The target was an S-adenosyl-L-methionine-dependent methyltransferase from Leotiomycetes.

Target sequence, possibly a single domain: MEANMPILGMFPFATLKDQVEKEPERPFIVDVGGGKGQAMLAIETECPKFFGGNVILEDLPIVIDSLKSEDLPGIEPTVHDIFTLQPVKNAHVYFLRRLLHDFYNPVCLEILKNIVPAMGSVFF

Starting nanobody (VHH), numbered sequentially along the chain: QVQLVESGGGSVQPGESLRLSCQASGRGSSLYKMAWYRQAPGKQRELVARITINGFTNYGDSAWGRFTISRDNTRNTVYLQMTSLNVEDTAVYYCNGRESAPDYYDPSNGYWGRGTQVTVSS

Modelled complex:
Amino acid sequence: MEANMPILGMFPFATLKDQVEKEPERPFIVDVGGGKGQAMLAIETECPKFFGGNVILEDLPIVIDSLKSEDLPGIEPTVHDIFTLQPVKNAHVYFLRRLLHDFYNPVCLEILKNIVPAMGSVFF
Amino acid sequence: QVQLVESGGGSVQPGESLRLSCQASGRGSSLYKMAWYRQAPGKQRELVARITINGFTNYGDSAWGRFTISRDNTRNTVYLQMTSLNVEDTAVYYCNGRESAPDYYDPSNGYWGRGTQVTVSS
Repeated sequence: MEANMPILGMFPFATLKDQVEKEPERPFIVDVGGGKGQAMLAIETECPKFFGGNVILEDLPIVIDSLKSEDLPGIEPTVHDIFTLQPVKNAHVYFLRRLLHDFYNPVCLEILKNIVPAMGSVFF
Repeated sequence: QVQLVESGGGSVQPGESLRLSCQASGRGSSLYKMAWYRQAPGKQRELVARITINGFTNYGDSAWGRFTISRDNTRNTVYLQMTSLNVEDTAVYYCNGRESAPDYYDPSNGYWGRGTQVTVSS
């Protein structure tokens, strides 16, 4: 059995092409606490132009204010404090890989509580 | 409350250029994000380009390398400079705008223009 689950960094984002293109107004990926956007730049190599989907990079003001548009083609930086309600609703993907690695379980729960409402009434 | 009015559409020959404009008016017309979408007959509406109030852009596959989105925040106007037009660019082009960052699926935050026709034919 090839029961190997993709590691988060190896998730087959390209399989989302059709669903992203069917909903061009819907956000594709929200990179929560994504730093300088390195993960999204890597994903772009397997998802050319993010399939026309909107990719939103969230972090604190000091990080976001350091970013330049020429370094982040196709990526929209937005200030967000992970301990407040997630402002981007109904995205296809909320990307948290490096974020939860840095925190203990009770803090991770608080972070997740702020994201779940953004996922809509049917997305839990 | 916010009205979006597109202009600049028309008929051109392959290889020519057009510049579309969309002006936002009304209360709250300083929109956070503005975009161009297009829909050809029998096809699904697709993204052409997006731009935030801070100048961050995102382009669809059909626009990449040929079209440029820009905005003038003092006039609440977004532009689409289209170059090297071909027959496949024939569509109705729609302006879209959103008041707040980034609630993309809340209909109460989104505005659409009526569209402007672009026709590319010899």

All structures and binding changes were predicted by a computational model, and none was measured.

## Mutant 1: position 54

The nanobody mutation Asn54→Arg, in CDR2, was predicted to improve binding over the starting design, the initial reference. The asparagine had made no stable contact, whereas the arginine hydrogen-bonded to the backbone of target Ile64, Asp65 and Leu67, where a helix gives way to a loop. Its long side chain and multiple hydrogen-bond donors probably suited the carbonyl oxygens there. Nanobody Phe56 also gained contact with target Leu67, although Tyr37 and Arg45 lost their interactions with target Glu25, and Arg50 drew back from the target's own Asn54. This mutant became the reference.

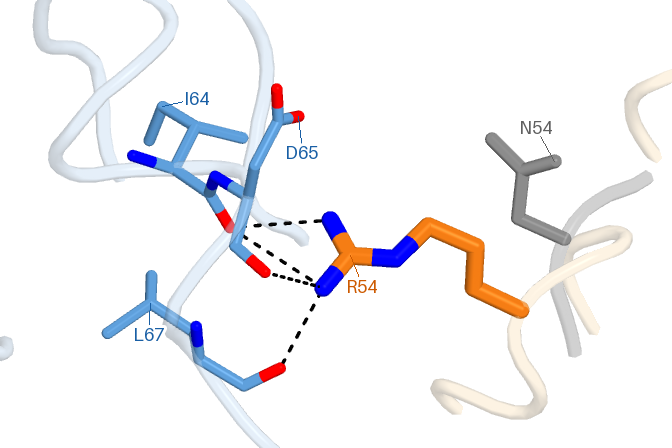
Asn54→Arg is shown with target Ile64, Asp65 and Leu67, with the old side chain in gray, the new one in orange and target residues in blue. Only one of the repeated predictions is pictured each time, with dashes for its possible hydrogen bonds; the text follows the consensus of the predictions, so the two can differ.

## Mutant 2: positions 50 and 57

Combining Arg50→Phe and Thr57→Pro in CDR2 was expected to reduce affinity sharply. In the reference, nanobody Arg50 only grazed target Asn54, while Thr57 formed a backbone-to-backbone hydrogen bond with target Gly74. The mutant could not be placed reliably on the target. Proline lacks an amide hydrogen and restricts the backbone, so it may have disrupted that pairing, but the loss of charge at position 50 could also have contributed. Neither mutation was kept.

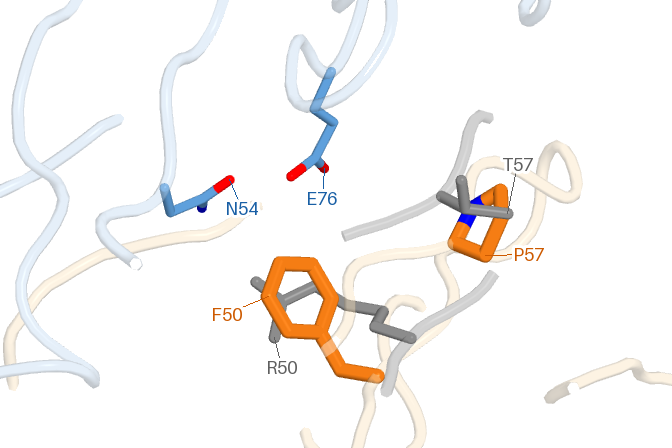
Arg50→Phe and Thr57→Pro are shown with target Asn54 and Glu76.

## Mutant 3: positions 55 and 58

Gly55→Met and Asn58→Gly, both in CDR2, were together predicted to improve binding. Methionine, like the glycine before it, only brushed target Ser69, and Gly58 gave up the asparagine's hydrogen bond to the backbone of target Gly74. The gains appeared elsewhere: nanobody Tyr32 hydrogen-bonded to the backbone of target Pro77, Lys33 lay against target Glu76, and Tyr37 hydrogen-bonded to target Glu25. A small adjustment in how the nanobody sat may have been responsible, though neither mutation could be credited alone. Both entered the reference.

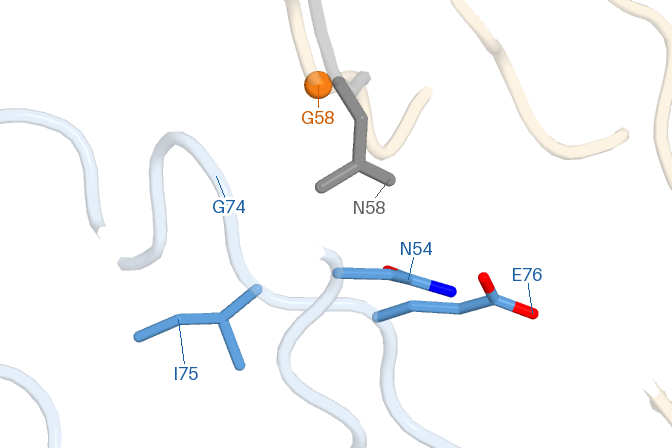
Asn58→Gly is shown with target Asn54, Gly74, Ile75 and Glu76.

## Mutant 4: positions 52 and 54

A large drop in affinity was expected for the CDR2 pair Thr52→Leu and Arg54→Ile. Nanobody Thr52 had rested against Glu76 on a target strand, and Arg54 had hydrogen-bonded to the backbone of target Ile64 and Leu67. No dependable binding arrangement emerged for the mutant. An isoleucine side chain cannot donate those bonds, and leucine may have been too bulky or nonpolar beside the glutamate. The reference was retained.

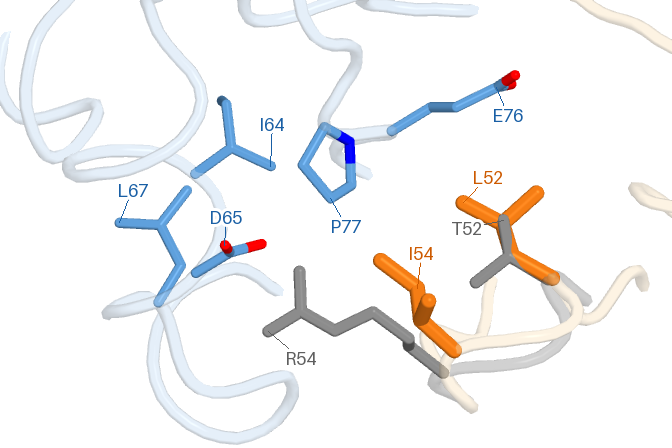
Arg54→Ile and Thr52→Leu are shown with target Ile64, Asp65, Leu67, Glu76 and Pro77.

## Mutant 5: positions 32 and 54

Tyr32→Leu in CDR1, together with Arg54→Glu in CDR2, was predicted to impair binding severely. Nanobody Tyr32 had hydrogen-bonded to target Glu76 and the backbone of Pro77, but leucine made no lasting contact. Glu54 lost the arginine's bonds to target Ile64 and Leu67 and merely skimmed Ser69. A carboxylate is a poor partner for backbone carbonyls and might also have been repelled by nearby target Asp65. The two effects could not be separated, and the mutant was discarded.

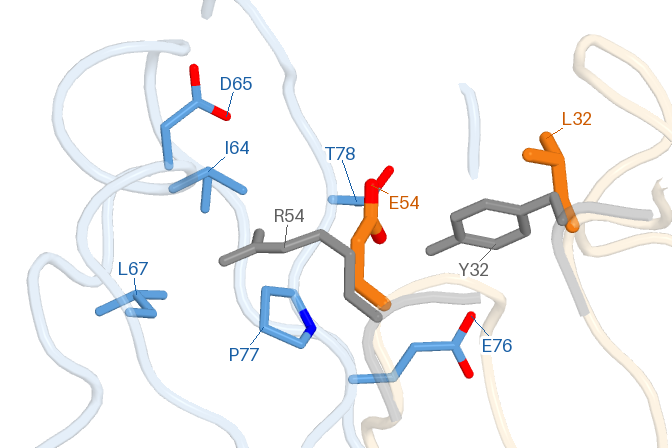
Arg54→Glu and Tyr32→Leu are shown with target Ile64, Asp65, Leu67, Glu76, Pro77 and Thr78.

## Mutant 6: position 103

Asp103→Ser in CDR3 left predicted binding essentially unchanged. The aspartate had no consistent partner on the target, and the serine made only marginal contact with Pro87 in a target loop. Removing a negative charge at the edge of the interface apparently mattered little, and the mutation was not adopted.

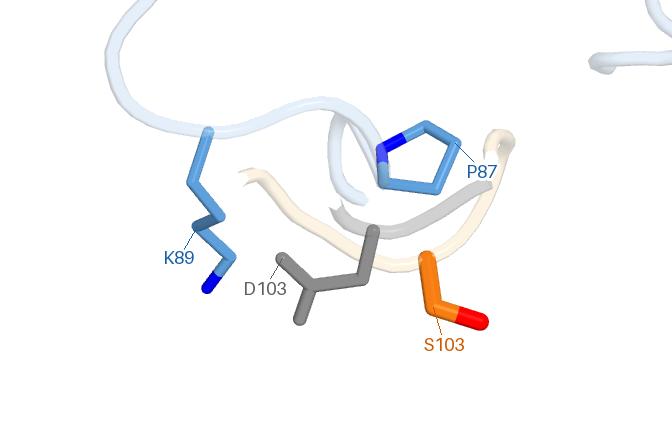
Asp103→Ser is shown with target Pro87 and Lys89.

## Mutant 7: positions 33 and 56

With Lys33→Arg in CDR1 and Phe56→Trp in CDR2, affinity was expected to fall steeply. Nanobody Lys33 had formed a salt bridge with target Glu76, while Phe56 had nestled against target Leu67, Lys68, Ser69, Leu72 and Pro77. Although the mutations preserved positive charge and aromatic character, the mutant's position on the target was too uncertain to interpret. Both new side chains were larger, so one or both may have overfilled a closely fitting site. The reference stayed as it was.

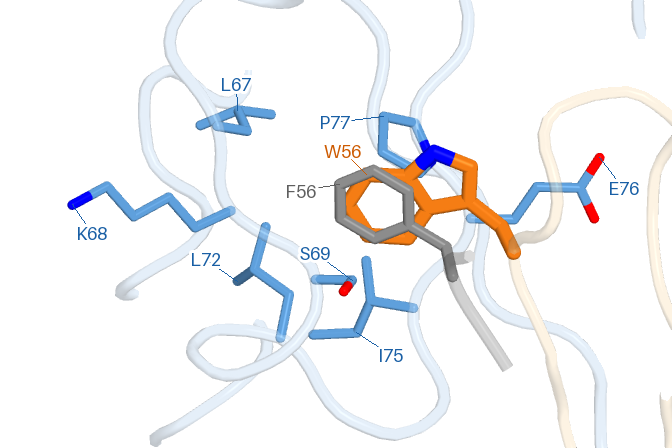
Phe56→Trp is shown with target Leu67, Lys68, Ser69, Leu72, Ile75, Glu76 and Pro77.

## Mutant 8: positions 54 and 56

The CDR2 mutations Arg54→Tyr and Phe56→Leu were predicted to impair binding greatly. They replaced both the nanobody's hydrogen-bond donor to target Ile64 and Leu67 and the ring seated among target Leu67, Leu72 and Pro77, and no credible complex was obtained. Tyrosine probably could not reproduce the arginine's several bonds, while leucine offered less surface than phenylalanine. Either change could have accounted for the result, and neither was carried forward.

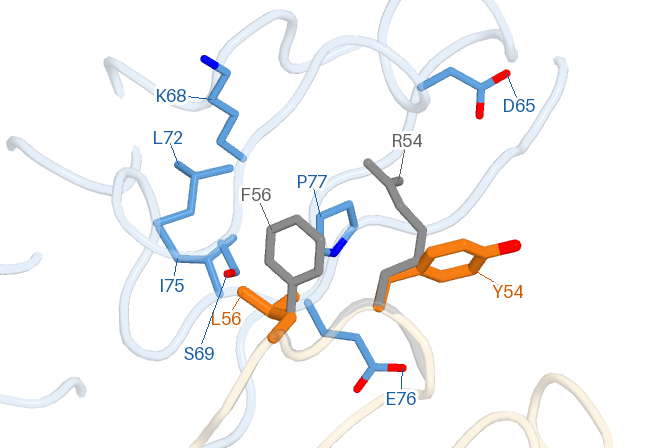
Phe56→Leu and Arg54→Tyr are shown with the mutant overlaid on the reference pose, near target Asp65, Lys68, Ser69, Leu72, Glu76 and Pro77.

## Mutant 9: positions 32 and 105

Little change in affinity was expected from Tyr32→Phe in CDR1 with Tyr105→His in CDR3. Lacking the hydroxyl, nanobody Phe32 lost the hydrogen bonds to target Glu76 and Pro77 and kept only slight contact with Glu76. His105 lay against target Ile56 and Val88, whereas the tyrosine had met Glu25, Arg26, Pro27 and Asn90. At target Glu25, a salt bridge from nanobody Arg45 replaced the hydrogen bond from Tyr37. The Tyr32 bonds thus appeared dispensable, at least with these other changes. The reference was not replaced.

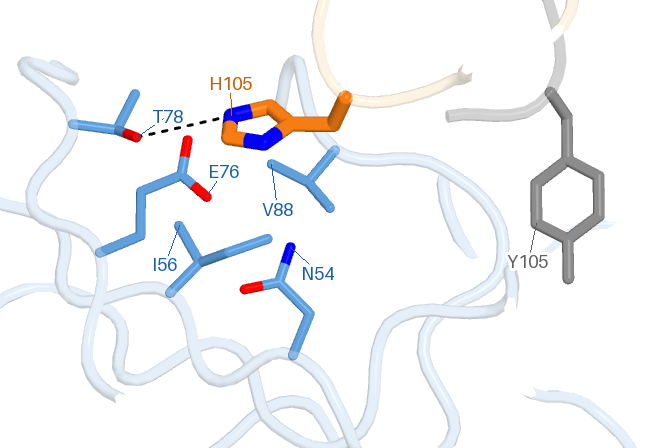
Tyr105→His is shown with the reference nanobody overlaid on the new pose, near target Asn54, Ile56, Glu76, Thr78 and Val88.

## Mutant 10: positions 103 and 104

Asp103→Ala and Tyr104→Phe in CDR3 had no appreciable effect on predicted binding. Nanobody Ala103 gained contact with target Pro87. Tyr104 had hydrogen-bonded to target Asn54 and Glu76 and touched Ile56 and Val88, but Phe104 lay against target Lys89 instead. Nanobody Arg45 gained a salt bridge with target Glu25 and Pro102 met target Glu76, while Tyr32 and Tyr37 lost their bonds to target Pro77 and Glu25, respectively. These gains and losses may have cancelled, and the mutations were set aside.

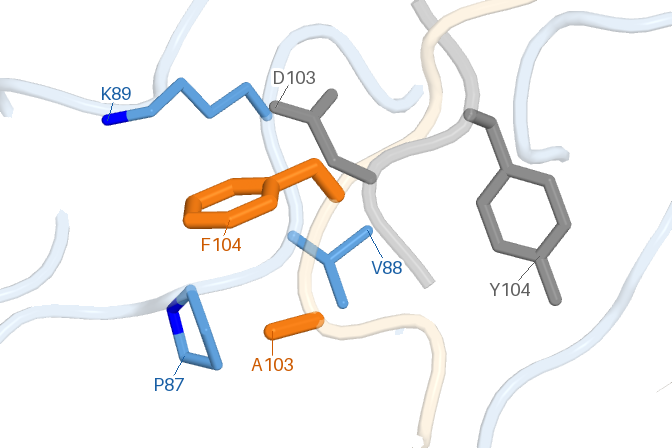
Tyr104→Phe and Asp103→Ala are shown with the reference nanobody overlaid on the new pose, near target Pro87, Val88 and Lys89.

## Mutant 11: positions 32 and 54

Tyr32→Val in CDR1, paired with the CDR2 reversion Arg54→Asn, was expected to reduce affinity. Nanobody Val32 did not maintain the tyrosine's contacts with target Glu76 and Pro77. Asn54 only brushed target Ser69, probably because it was too short to reach the backbone of Ile64 and Leu67. The predicted loss was smaller than in mutant 5, consistent with a neutral amide being less unfavorable than a carboxylate, although position 32 also differed. The reference was kept.

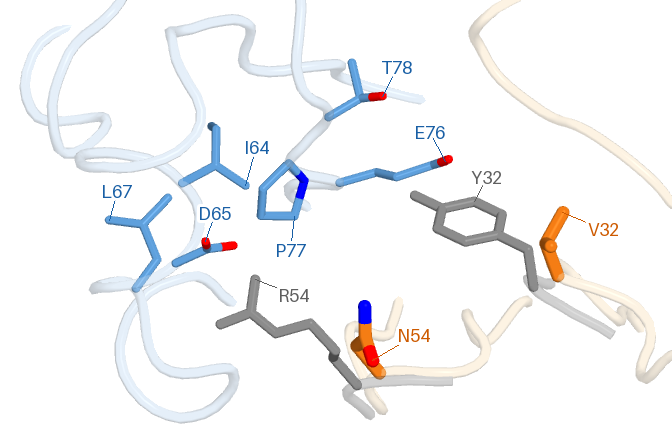
Arg54→Asn and Tyr32→Val are shown with target Ile64, Asp65, Leu67, Glu76, Pro77 and Thr78.

## Mutant 12: positions 98 and 104

Arg98→Tyr and Tyr104→Thr in CDR3 were jointly expected to enhance affinity. Neither arginine nor tyrosine at position 98 engaged the target consistently, and Thr104 gave up the tyrosine's contacts with target Asn54, Ile56, Glu76 and Val88. Nanobody Tyr105 shifted from target Pro27 to Pro87, while Tyr32 and Tyr37 lost their bonds to target Pro77 and Glu25, respectively. These contacts did not explain the predicted gain, which may have reflected a change in CDR3 shape. The double mutant became the reference.

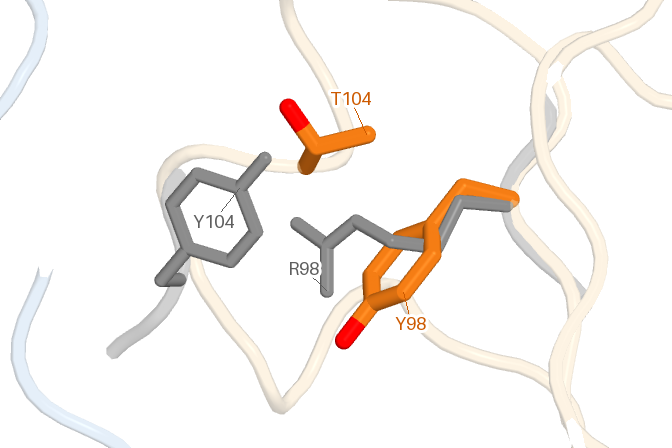
Tyr104→Thr and Arg98→Tyr are shown with the preceding reference overlaid on the new pose, with no target residue close enough to be drawn.

## Mutant 13: positions 103 and 110

Predicted affinity held about level with Asp103→Ser and Gly110→Ala in CDR3. Neither nanobody position made sustained contact with the target before or after mutation, so these small substitutions probably had little to act on. Neither was retained.

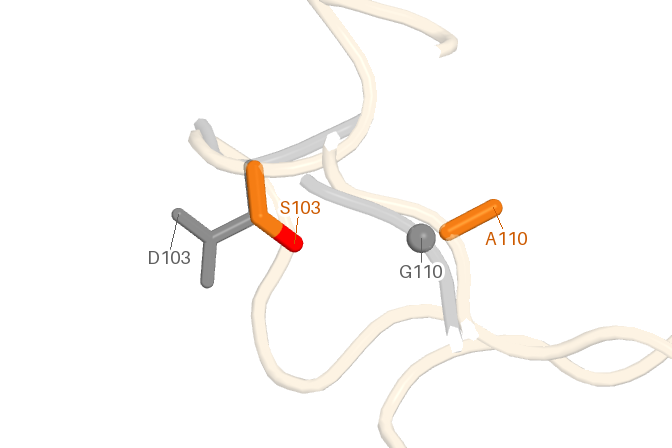
Asp103→Ser and Gly110→Ala are shown, with no target residue close enough to be drawn.

## Mutant 14: position 110

On its own, Gly110→Ala in CDR3 was predicted neither to improve nor to impair binding appreciably. The position again formed no stable target contact, and the loop seemed to accommodate the added methyl group. The reference remained unchanged.

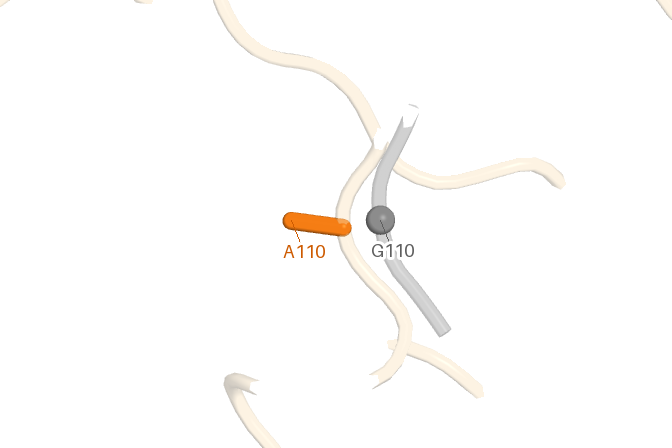
Gly110→Ala is shown, with no target residue near enough to appear.

## Mutant 15: positions 57 and 105

Thr57→Arg in CDR2 and Tyr105→Glu in CDR3 were together predicted to impair binding substantially. Nanobody Arg57 preserved the backbone hydrogen bond with target Gly74. Glu105, however, lost the tyrosine's contacts with target Pro87 and Val88 and only grazed Glu25 and Pro27. A carboxylate probably suited that nonpolar patch less well than the tyrosine or histidine ring seen earlier, and may have been repelled by Glu25. A cost from Arg57 could not be excluded, and the mutant was dropped.

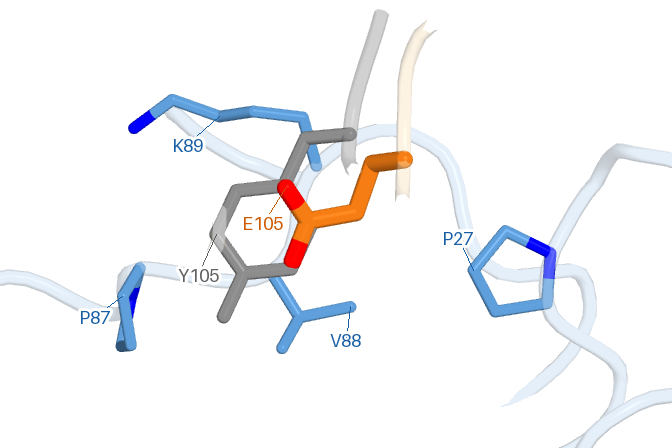
Tyr105→Glu is shown with the reference nanobody overlaid on the new pose, near target Pro27, Pro87, Val88 and Lys89.

## Final design and target preferences

The best design was mutant 12, carrying Asn54→Arg, Gly55→Met, Asn58→Gly, Arg98→Tyr and Tyr104→Thr. It was predicted to bind far better than the starting nanobody, with moderate confidence in the modelled interface.

Final sequence: QVQLVESGGGSVQPGESLRLSCQASGRGSSLYKMAWYRQAPGKQRELVARITIRMFTGYGDSAWGRFTISRDNTRNTVYLQMTSLNVEDTAVYYCNGYESAPDTYDPSNGYWGRGTQVTVSS

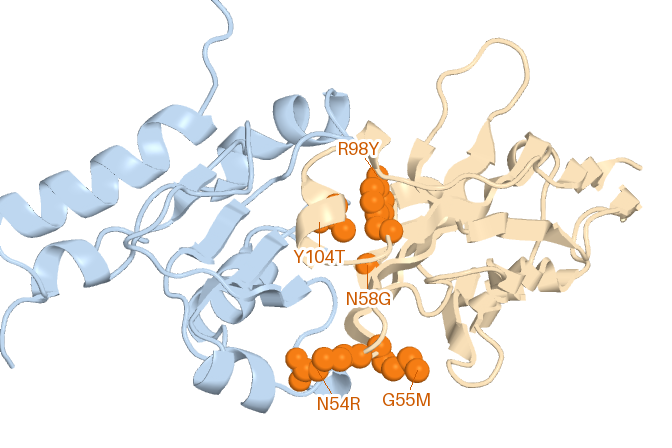
The final complex is shown with the target in pale blue, the nanobody in pale orange and side chains that differ from the start as orange spheres.

The predictions favored an interface centered on CDR2. The clearest preference was for a long, positively charged hydrogen-bond donor at nanobody position 54, where arginine reached the backbone of target Ile64, Asp65 and Leu67. The best design also kept a phenylalanine ring at 56 against target Leu67, Leu72 and Pro77, and a backbone at 57 able to pair with target Gly74. Target Glu76 was met by a positive charge from Lys33, the small Thr52 and Tyr32, whose hydroxyl appeared optional. An aromatic ring at 105 suited the region around target Pro87 and Val88. Nanobody Arg50 and Asp61 added hydrogen bonds to target Asn54 and Gly52, and Trp64 touched target Lys49, though Asp61 remained near the like-charged target Glu21.

The predictions disfavored replacing Arg54, resizing Phe56, enlarging Lys33 or Thr52, and introducing Phe50, proline or arginine at 57, an aliphatic residue at 32 or glutamate at 105. Each of these was tested only alongside another mutation, so the individual penalties remained uncertain. Small substitutions at 103 and 110 offered no predicted benefit.